# Changes to a minibinder against SigW

Target, the ECF RNA polymerase sigma factor SigW from Eubacteriales: MLASIFKNRKDVPDTETLIDLYGNDVLRICMYYMKNKDDAEDAFQDVFVKIHKNKSQYEAKASIKTWITRIAINTCKDILKSSWNKKTTYLDGNISDELIYHDEVSLGDEVYEAIQSLSDIYKEVIFLKYYNDMTAKEISAITGASESAINSRILRAKTELRNILTQKGIDISG

Starting binder, 63 residues: DITEKMIDTMKDVNRIRMALVFYELFLPDPEDNPTYKKLKKKKEELEKEAKRYWKLWLKEKKQ

This is the structural model for those sequences.
Amino acid sequence: MLASIFKNRKDVPDTETLIDLYGNDVLRICMYYMKNKDDAEDAFQDVFVKIHKNKSQYEAKASIKTWITRIAINTCKDILKSSWNKKTTYLDGNISDELIYHDEVSLGDEVYEAIQSLSDIYKEVIFLKYYNDMTAKEISAITGASESAINSRILRAKTELRNILTQKGIDISG
Amino acid sequence: DITEKMIDTMKDVNRIRMALVFYELFLPDPEDNPTYKKLKKKKEELEKEAKRYWKLWLKEKKQ
Repeated sequence: MLASIFKNRKDVPDTETLIDLYGNDVLRICMYYMKNKDDAEDAFQDVFVKIHKNKSQYEAKASIKTWITRIAINTCKDILKSSWNKKTTYLDGNISDELIYHDEVSLGDEVYEAIQSLSDIYKEVIFLKYYNDMTAKEISAITGASESAINSRILRAKTELRNILTQKGIDISG
Repeated sequence: DITEKMIDTMKDVNRIRMALVFYELFLPDPEDNPTYKKLKKKKEELEKEAKRYWKLWLKEKKQ
């Protein structure tokens, strides 16, 4: 219940505490949008600079997690507006030696490819919902779409993913 | 290189997370699946490692 501890507070923890609590979330977002290691590292640093710069302006209209996530996504999107490259570092490269013997990891690669074939609005809601553990309400606050629209996008994205994976011969009869 | 360790460890986390998403999207009770539980536990271990690396990275940037 860590987010609820800070709900309705104007006192935001210091930047070091926020990094400790949300650093994995921010790094995941940076790697989702950025094309290489150096850009992801720069974005990661930029996000926490912006959090530090703006924390006195936090108004508790949303949870701290939602606020940080919005800053991270906006930072990455601003960087991309100055760049033509759309490749990401999220899963680039070969399977590591750590994971090479986990057969279920190759299933994840098929799922990732299917997600990448979706339209941008469907990709975004899947990323926020399943990779960042966000509720439809939180996604609504980040994207500006209504909760109803977010729920509809999630359902449509799941249907399309089912069709794509079935066409690849992957059994999803659960 | 601490930056490389930070990024590479998180790539491993991300790859496991992709596999977990399959179970979460399409199975009614993923927490009952032994493979899902095994992967989730491995993901949690790697998340702790990733956090250790970016905390070291942060200390280097402060110096």

The binder's first helix runs from SigW's Leu27 and Met31 to a hydrophobic patch around Val111, Tyr131 and Leu165. Its second helix meets SigW's Asp20, Asn24 and Phe44. All structures and outcomes here are model predictions, untested by experiment.

Each step alters the parent, the best binder so far. Changed residues belong to the binder, and the partners they contact belong to SigW.

## Step 1: R15Q/K55R/W57M

Arg15 forms a salt bridge with SigW's Asp109, Lys55 pairs with Asp20, and Trp57 lies against Glu41, Phe44 and Gln45. My read is a large predicted loss in affinity. Gln15 hydrogen-bonds to Asp109 and Arg55 keeps its bridge, but Met57 gives up Gln45 and tryptophan's hydrogen bond to Glu41, which may contribute.

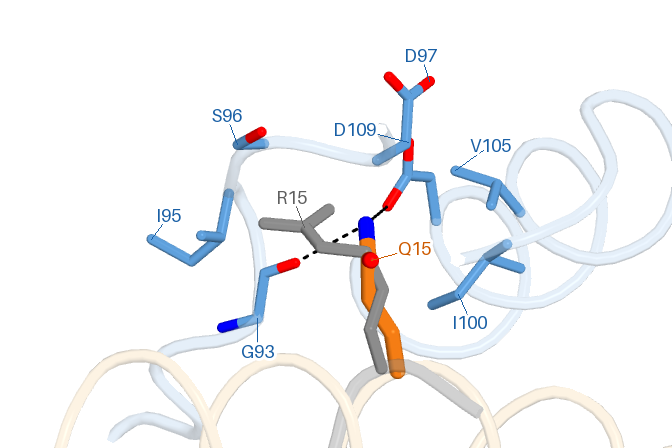
R15Q near SigW's Ile100 and Asp109, with the old side chain gray, the new one orange and target residues blue. In every panel, a dashed line is a polar contact in that particular model; the discussion ignores those that don't recur across predictions.

## Step 2: D8N/R15Q/M18T

Asp8 has no steady partner, Arg15 pairs with Asp109, and Met18 touches SigW's Tyr90, Tyr112 and Tyr131. The variant is modelled as an improved binder and becomes the parent. Asn8 stays free and Gln15 only grazes Leu99. Thr18 sits against Val111 and hydrogen-bonds to Tyr131, so a small hydroxyl side chain may suit this spot.

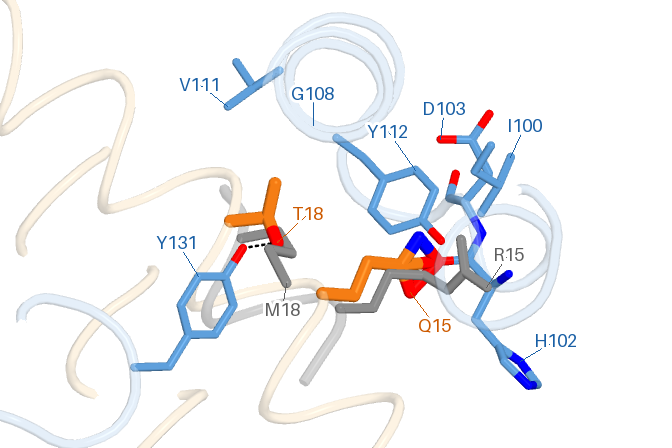
R15Q and M18T with SigW's Val111, Tyr112 and Tyr131.

## Step 3: M10D/Q15L/L25D

Met10 rests on SigW's Leu27 and Met31, Gln15 grazes Leu99, and Leu25 touches Lys158. This binder is predicted to bind far more weakly than the parent. No reliable pose emerges, so its contacts are unknown. Burying aspartates where nonpolar side chains sat is plausibly costly.

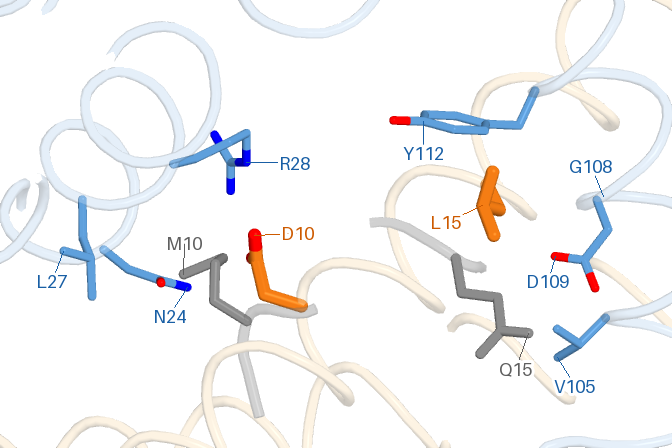
Q15L and M10D with SigW's Leu27, Arg28 and Asp109.

## Step 4: Q15R/T18M

Both positions revert, replacing the barely engaged Gln15 and the Thr18 that bonds to SigW's Tyr131. The variant shows poorer predicted binding. Arg15 regains Asp109, but Met18 cannot supply the hydroxyl bond. Since Asn8 remains, the earlier gain probably comes from position 15, 18 or both.

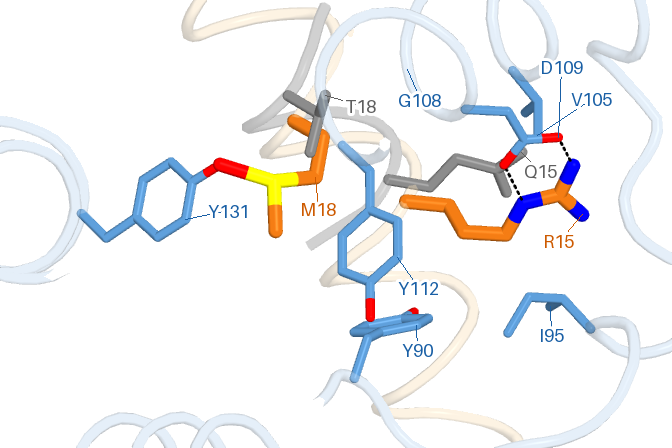
Q15R and T18M with SigW's Asp109, Tyr112 and Tyr131.

## Step 5: F22I/L25E

Phe22 spans SigW's Leu107, Val111, Leu165, Ile170 and Ile172, while Leu25 touches Lys158. The computed result is a loss in affinity. Ile22 keeps only Val111 and Leu165. Glu25 bonds to Tyr130 and pairs with Lys158, though perhaps not well enough to repay shedding its water.

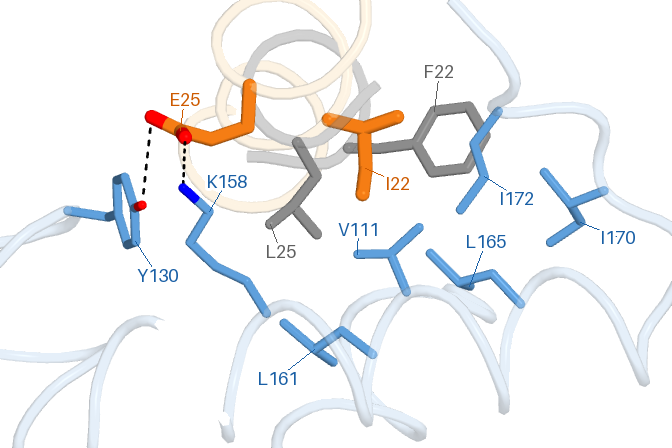
F22I and L25E with SigW's Val111, Tyr130 and Lys158.

## Step 6: E4D/Q15W/Y23F

Glu4 brushes SigW's Lys37, Gln15 brushes Leu99, and Tyr23 touches Leu107. The variant behaves in the model much like the parent, which stays. Asp4 pairs with Lys37, Trp15 spreads over Ile95 and Val105, and Phe23 keeps Leu107. The extra contact brings no evident benefit.

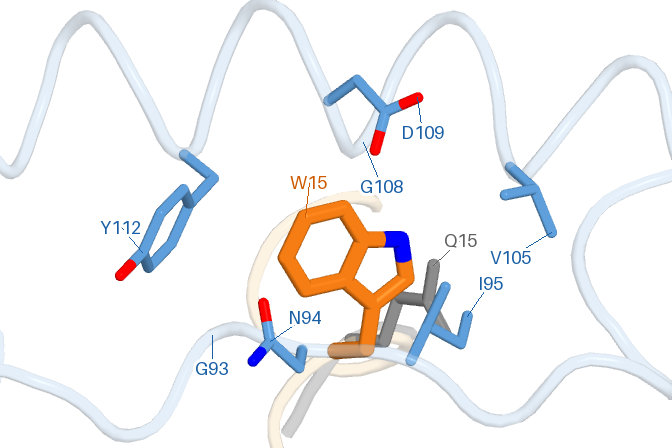
Q15W with SigW's Ile95, Val105 and Asp109.

## Step 7: F22V/L25V

Phe22 covers SigW's hydrophobic patch, and Leu25 lies against Lys158. This binder is expected to bind about as strongly as the parent, which is kept. Val22 holds Val111 and Ile172, while Val25 reaches Leu161 and Arg162. A ring at 22 therefore seems dispensable, casting some suspicion on the earlier Glu25.

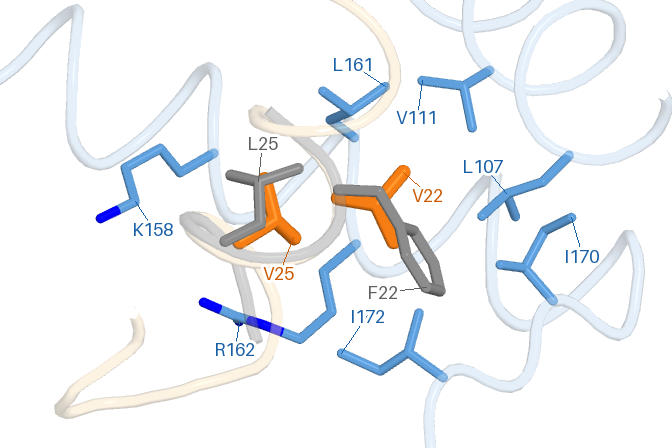
F22V and L25V with SigW's Val111, Leu161 and Ile172.

## Step 8: F22M/K51I

Phe22 reaches from SigW's Leu107 to Ile172, and Lys51 forms a salt bridge and a backbone hydrogen bond with Asp20. The variant shows much poorer predicted binding. Met22 retains only Leu107 and Val111, and Ile51 puts hydrocarbon against the polar Asp20 and Asn24. Either could be responsible.

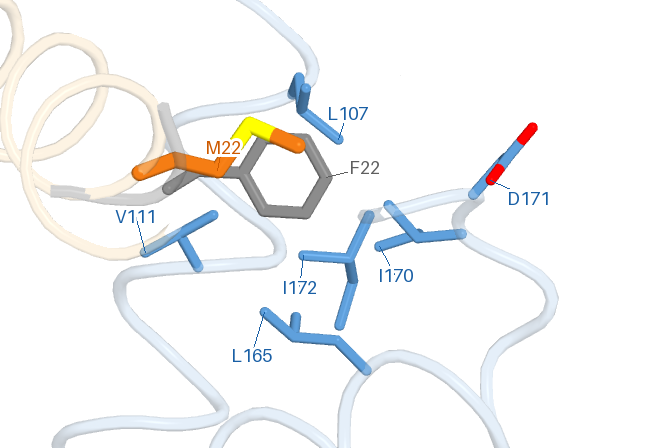
F22M with SigW's Leu107, Val111 and Leu165.

## Step 9: D12T/F22Y

Asp12 has no steady partner, while Phe22 lies among SigW's aliphatic side chains. I read the prediction as a loss in affinity. Thr12 skims Tyr101. Tyr22 bonds to the Asp171 backbone but keeps only Leu107 from the patch, suggesting that its hydroxyl draws the ring away.

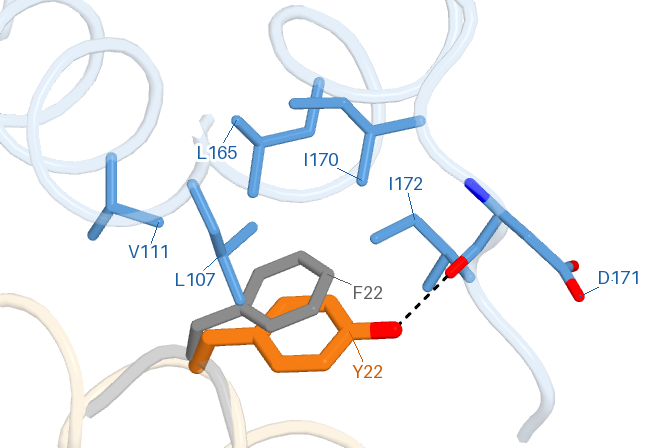
F22Y with SigW's Leu107, Val111 and Asp171.

## Step 10: M6F/F26Q

Met6 sits on SigW's Leu27 and Phe44, and Phe26 on Arg162 and Ile172. The variant is modelled as a badly compromised binder. Phe6 trades Phe44 for Asn24, Gln26 scarcely reaches the target, and binder Glu47 and Lys51 lose hydrogen bonds. Nonpolar packing probably suffers at both ends.

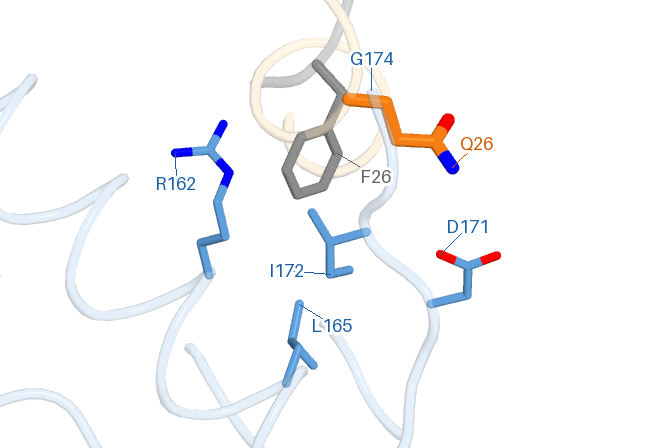
F26Q with SigW's Arg162, Asp171 and Ile172.

## Step 11: K42E/W54I

Lys42 has no steady partner, while Trp54 covers SigW's Ile19, Asp20, Gly23 and Phe44 and hydrogen-bonds to Asn24. This binder is predicted to bind more strongly and becomes the parent. Glu42 stays free, and Ile54 settles against Gly23, Asn24, Leu27 and Phe44. A compact branched side chain may fit better here, although neither change is tested alone.

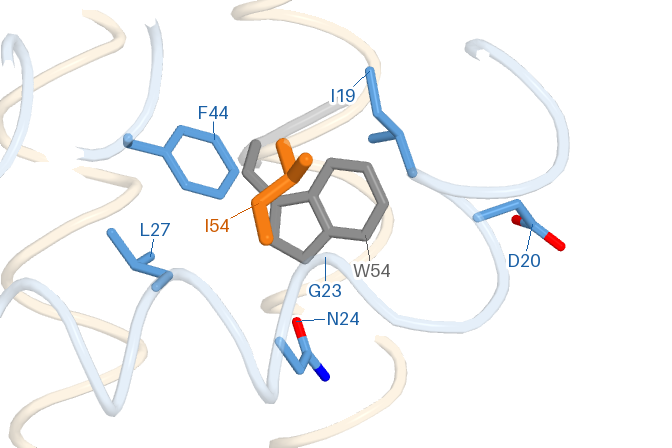
W54I with SigW's Gly23, Leu27 and Phe44.

## Step 12: M6F/N14H

Met6 touches SigW's Leu27 and Phe44, and Asn14 lies between Arg28 and Tyr131. The variant shows far poorer computed binding. His14 trades Arg28 for Ile95. Phe6 keeps its partners, but binder Thr3, Ile7 and Ile54 lose contacts. M6F now features in two large losses, so its rigid ring may crowd the interface.

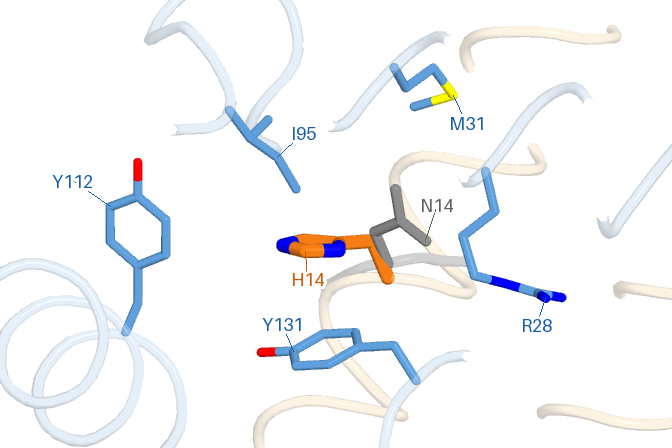
N14H with SigW's Arg28, Ile95 and Tyr131.

## Step 13: M10Q/N14L

Met10 contacts SigW's Asn24, Leu27, Arg28 and Met31, while Asn14 touches Arg28 and Tyr131. Predicted affinity shows no real difference, and the parent stays. Gln10 hydrogen-bonds to Asn24 and Arg28 while preserving the packing, and Leu14 keeps the same partners. This mixed surface apparently accepts a long, neutral amide at 10.

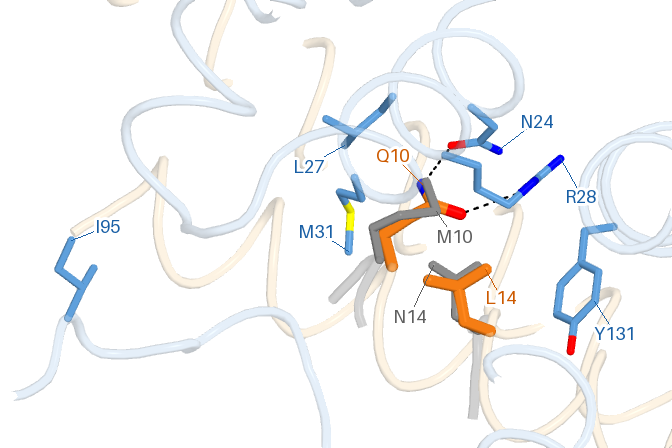
M10Q and N14L with SigW's Asn24, Arg28 and Tyr131.

## Step 14: I16V/L58F

Ile16 has no steady partner, and Leu58 touches SigW's Ile19. The variant is modelled as equivalent to the parent and is not kept. Val16 stays free, while Phe58 adds Thr15 and Glu16, a polar edge that probably offers a ring little.

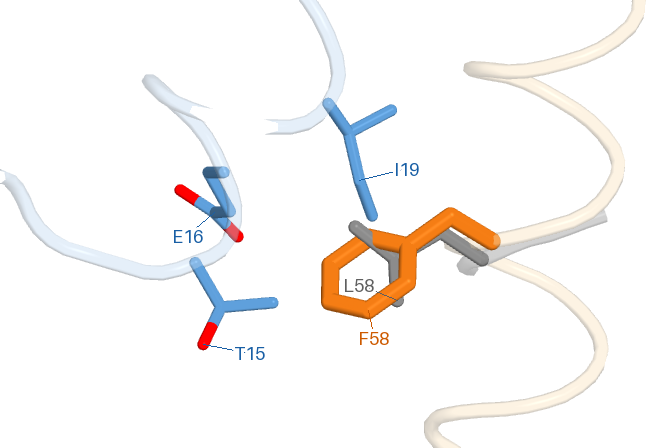
L58F with SigW's Thr15, Glu16 and Ile19.

## Step 15: V21I/I54L

Val21 rests on SigW's Tyr130 and Tyr131, and Ile54 on Gly23, Asn24, Leu27 and Phe44. This binder is expected to bind more weakly than the parent. Ile21 keeps both tyrosines, though binder Thr18 loses packing against Tyr131. Leu54 exchanges Asn24 and Leu27 for Ile19. Shape may matter at either position, since both remain hydrophobic.

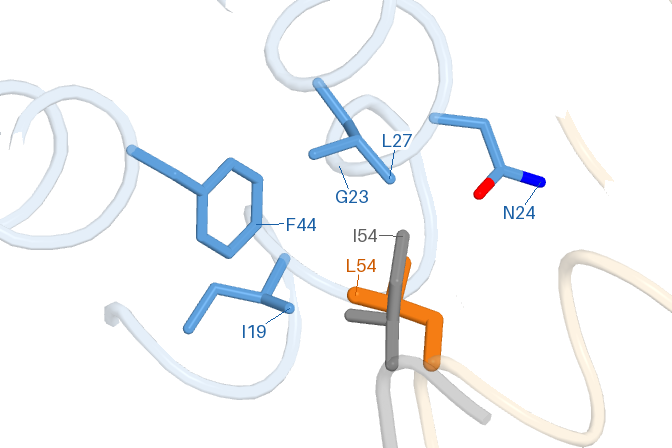
I54L with SigW's Ile19, Leu27 and Phe44.

## Step 16: D1K/F26L

Asp1 pairs with SigW's Lys37, and Phe26 contacts Lys158, Leu161, Arg162, Leu165 and Ile172. The variant shows essentially unchanged predicted binding, so the parent stays. Lys1 loses the salt bridge, and Leu26 keeps only Arg162 and Ile172. A smaller nonpolar side chain seems sufficient at 26.

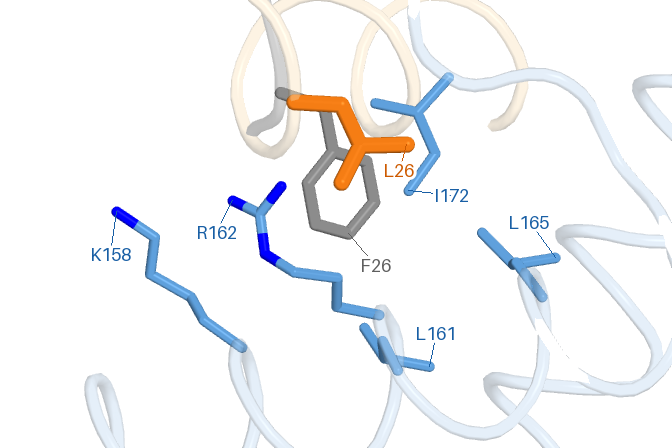
F26L with SigW's Leu161, Arg162 and Ile172.

## Step 17: F22V/K55R

Phe22 lies on SigW's Leu107, Val111, Leu165 and Ile170, and Lys55 pairs with Asp20. My read is no real difference in predicted affinity, leaving the parent in place. Arg55 preserves the salt bridge. Val22 touches only Val111, and the contacts do not explain why this costs so little.

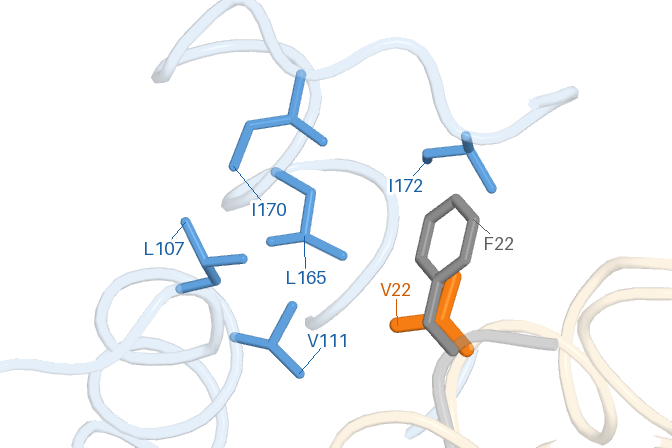
F22V with SigW's Leu107, Val111 and Leu165.

## Step 18: T18K/Y23F

Thr18 sits against SigW's Val111 and Tyr112 and bonds to Tyr131, while Tyr23 has no steady partner. The variant is modelled as a compromised binder. Phe23 stays free, and Lys18 contacts Gly108 and Tyr112, abandoning Val111 and Tyr131. Lysine is the likelier cause, since Y23F appeared earlier in a neutral variant.

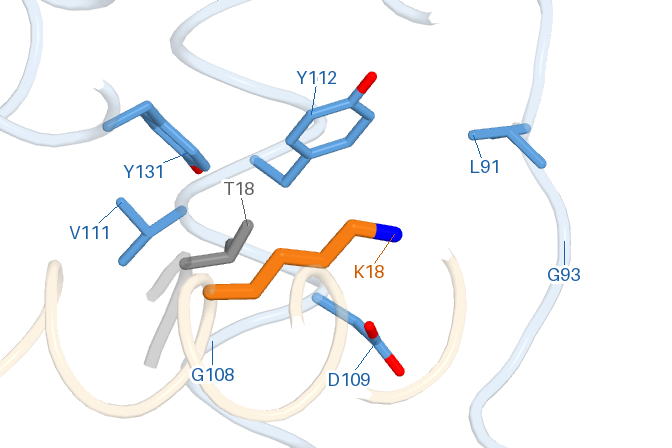
T18K with SigW's Val111, Tyr112 and Tyr131.

## The resulting binder

The best design comes from step 11 and carries D8N/R15Q/M18T/K42E/W54I. It is predicted to bind far better than the start, with a confidently modelled interface.

Final sequence: DITEKMINTMKDVNQIRTALVFYELFLPDPEDNPTYKKLKKEKEELEKEAKRYIKLWLKEKKQ

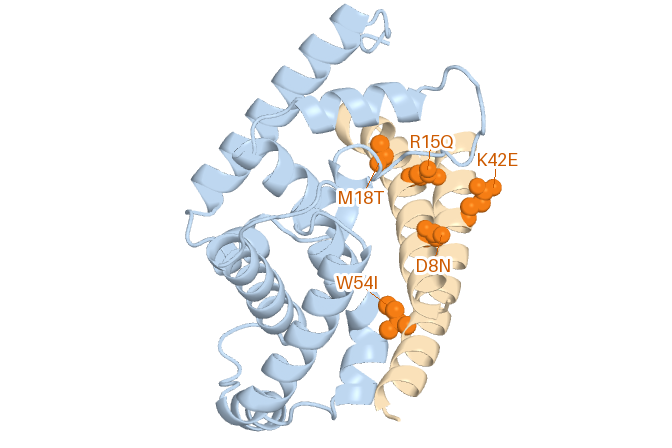
The final complex, with SigW pale blue, the binder pale orange and side chains that differ from the start as orange spheres.

## What SigW wants

The predictions favor compact, branched side chains at two binder positions: threonine at 18, bonding to SigW's Tyr131, and isoleucine at 54, against SigW's Leu27 and Phe44. Both arrive alongside other changes, so their individual credit is inferred.

Binder positions 21, 22, 25 and 26 appear to need nonpolar side chains for the surface running from SigW's Val111 and Tyr130 to Ile172. Valine is tolerated at 22 and 25, and leucine at 26. The favored designs also keep Met6, methionine or glutamine at 10, Lys51 and a positive residue at 55 facing SigW's Asp20, and Trp57 against SigW's Glu41.

Variants with acids at 10 or 25, phenylalanine at 6, methionine or lysine at 18, or glutamine at 26 fare worse in the model, as do those with isoleucine, methionine or tyrosine at 22. These are best avoided, though none is tested alone. Added bulk at 15 or 58 brings no predicted gain.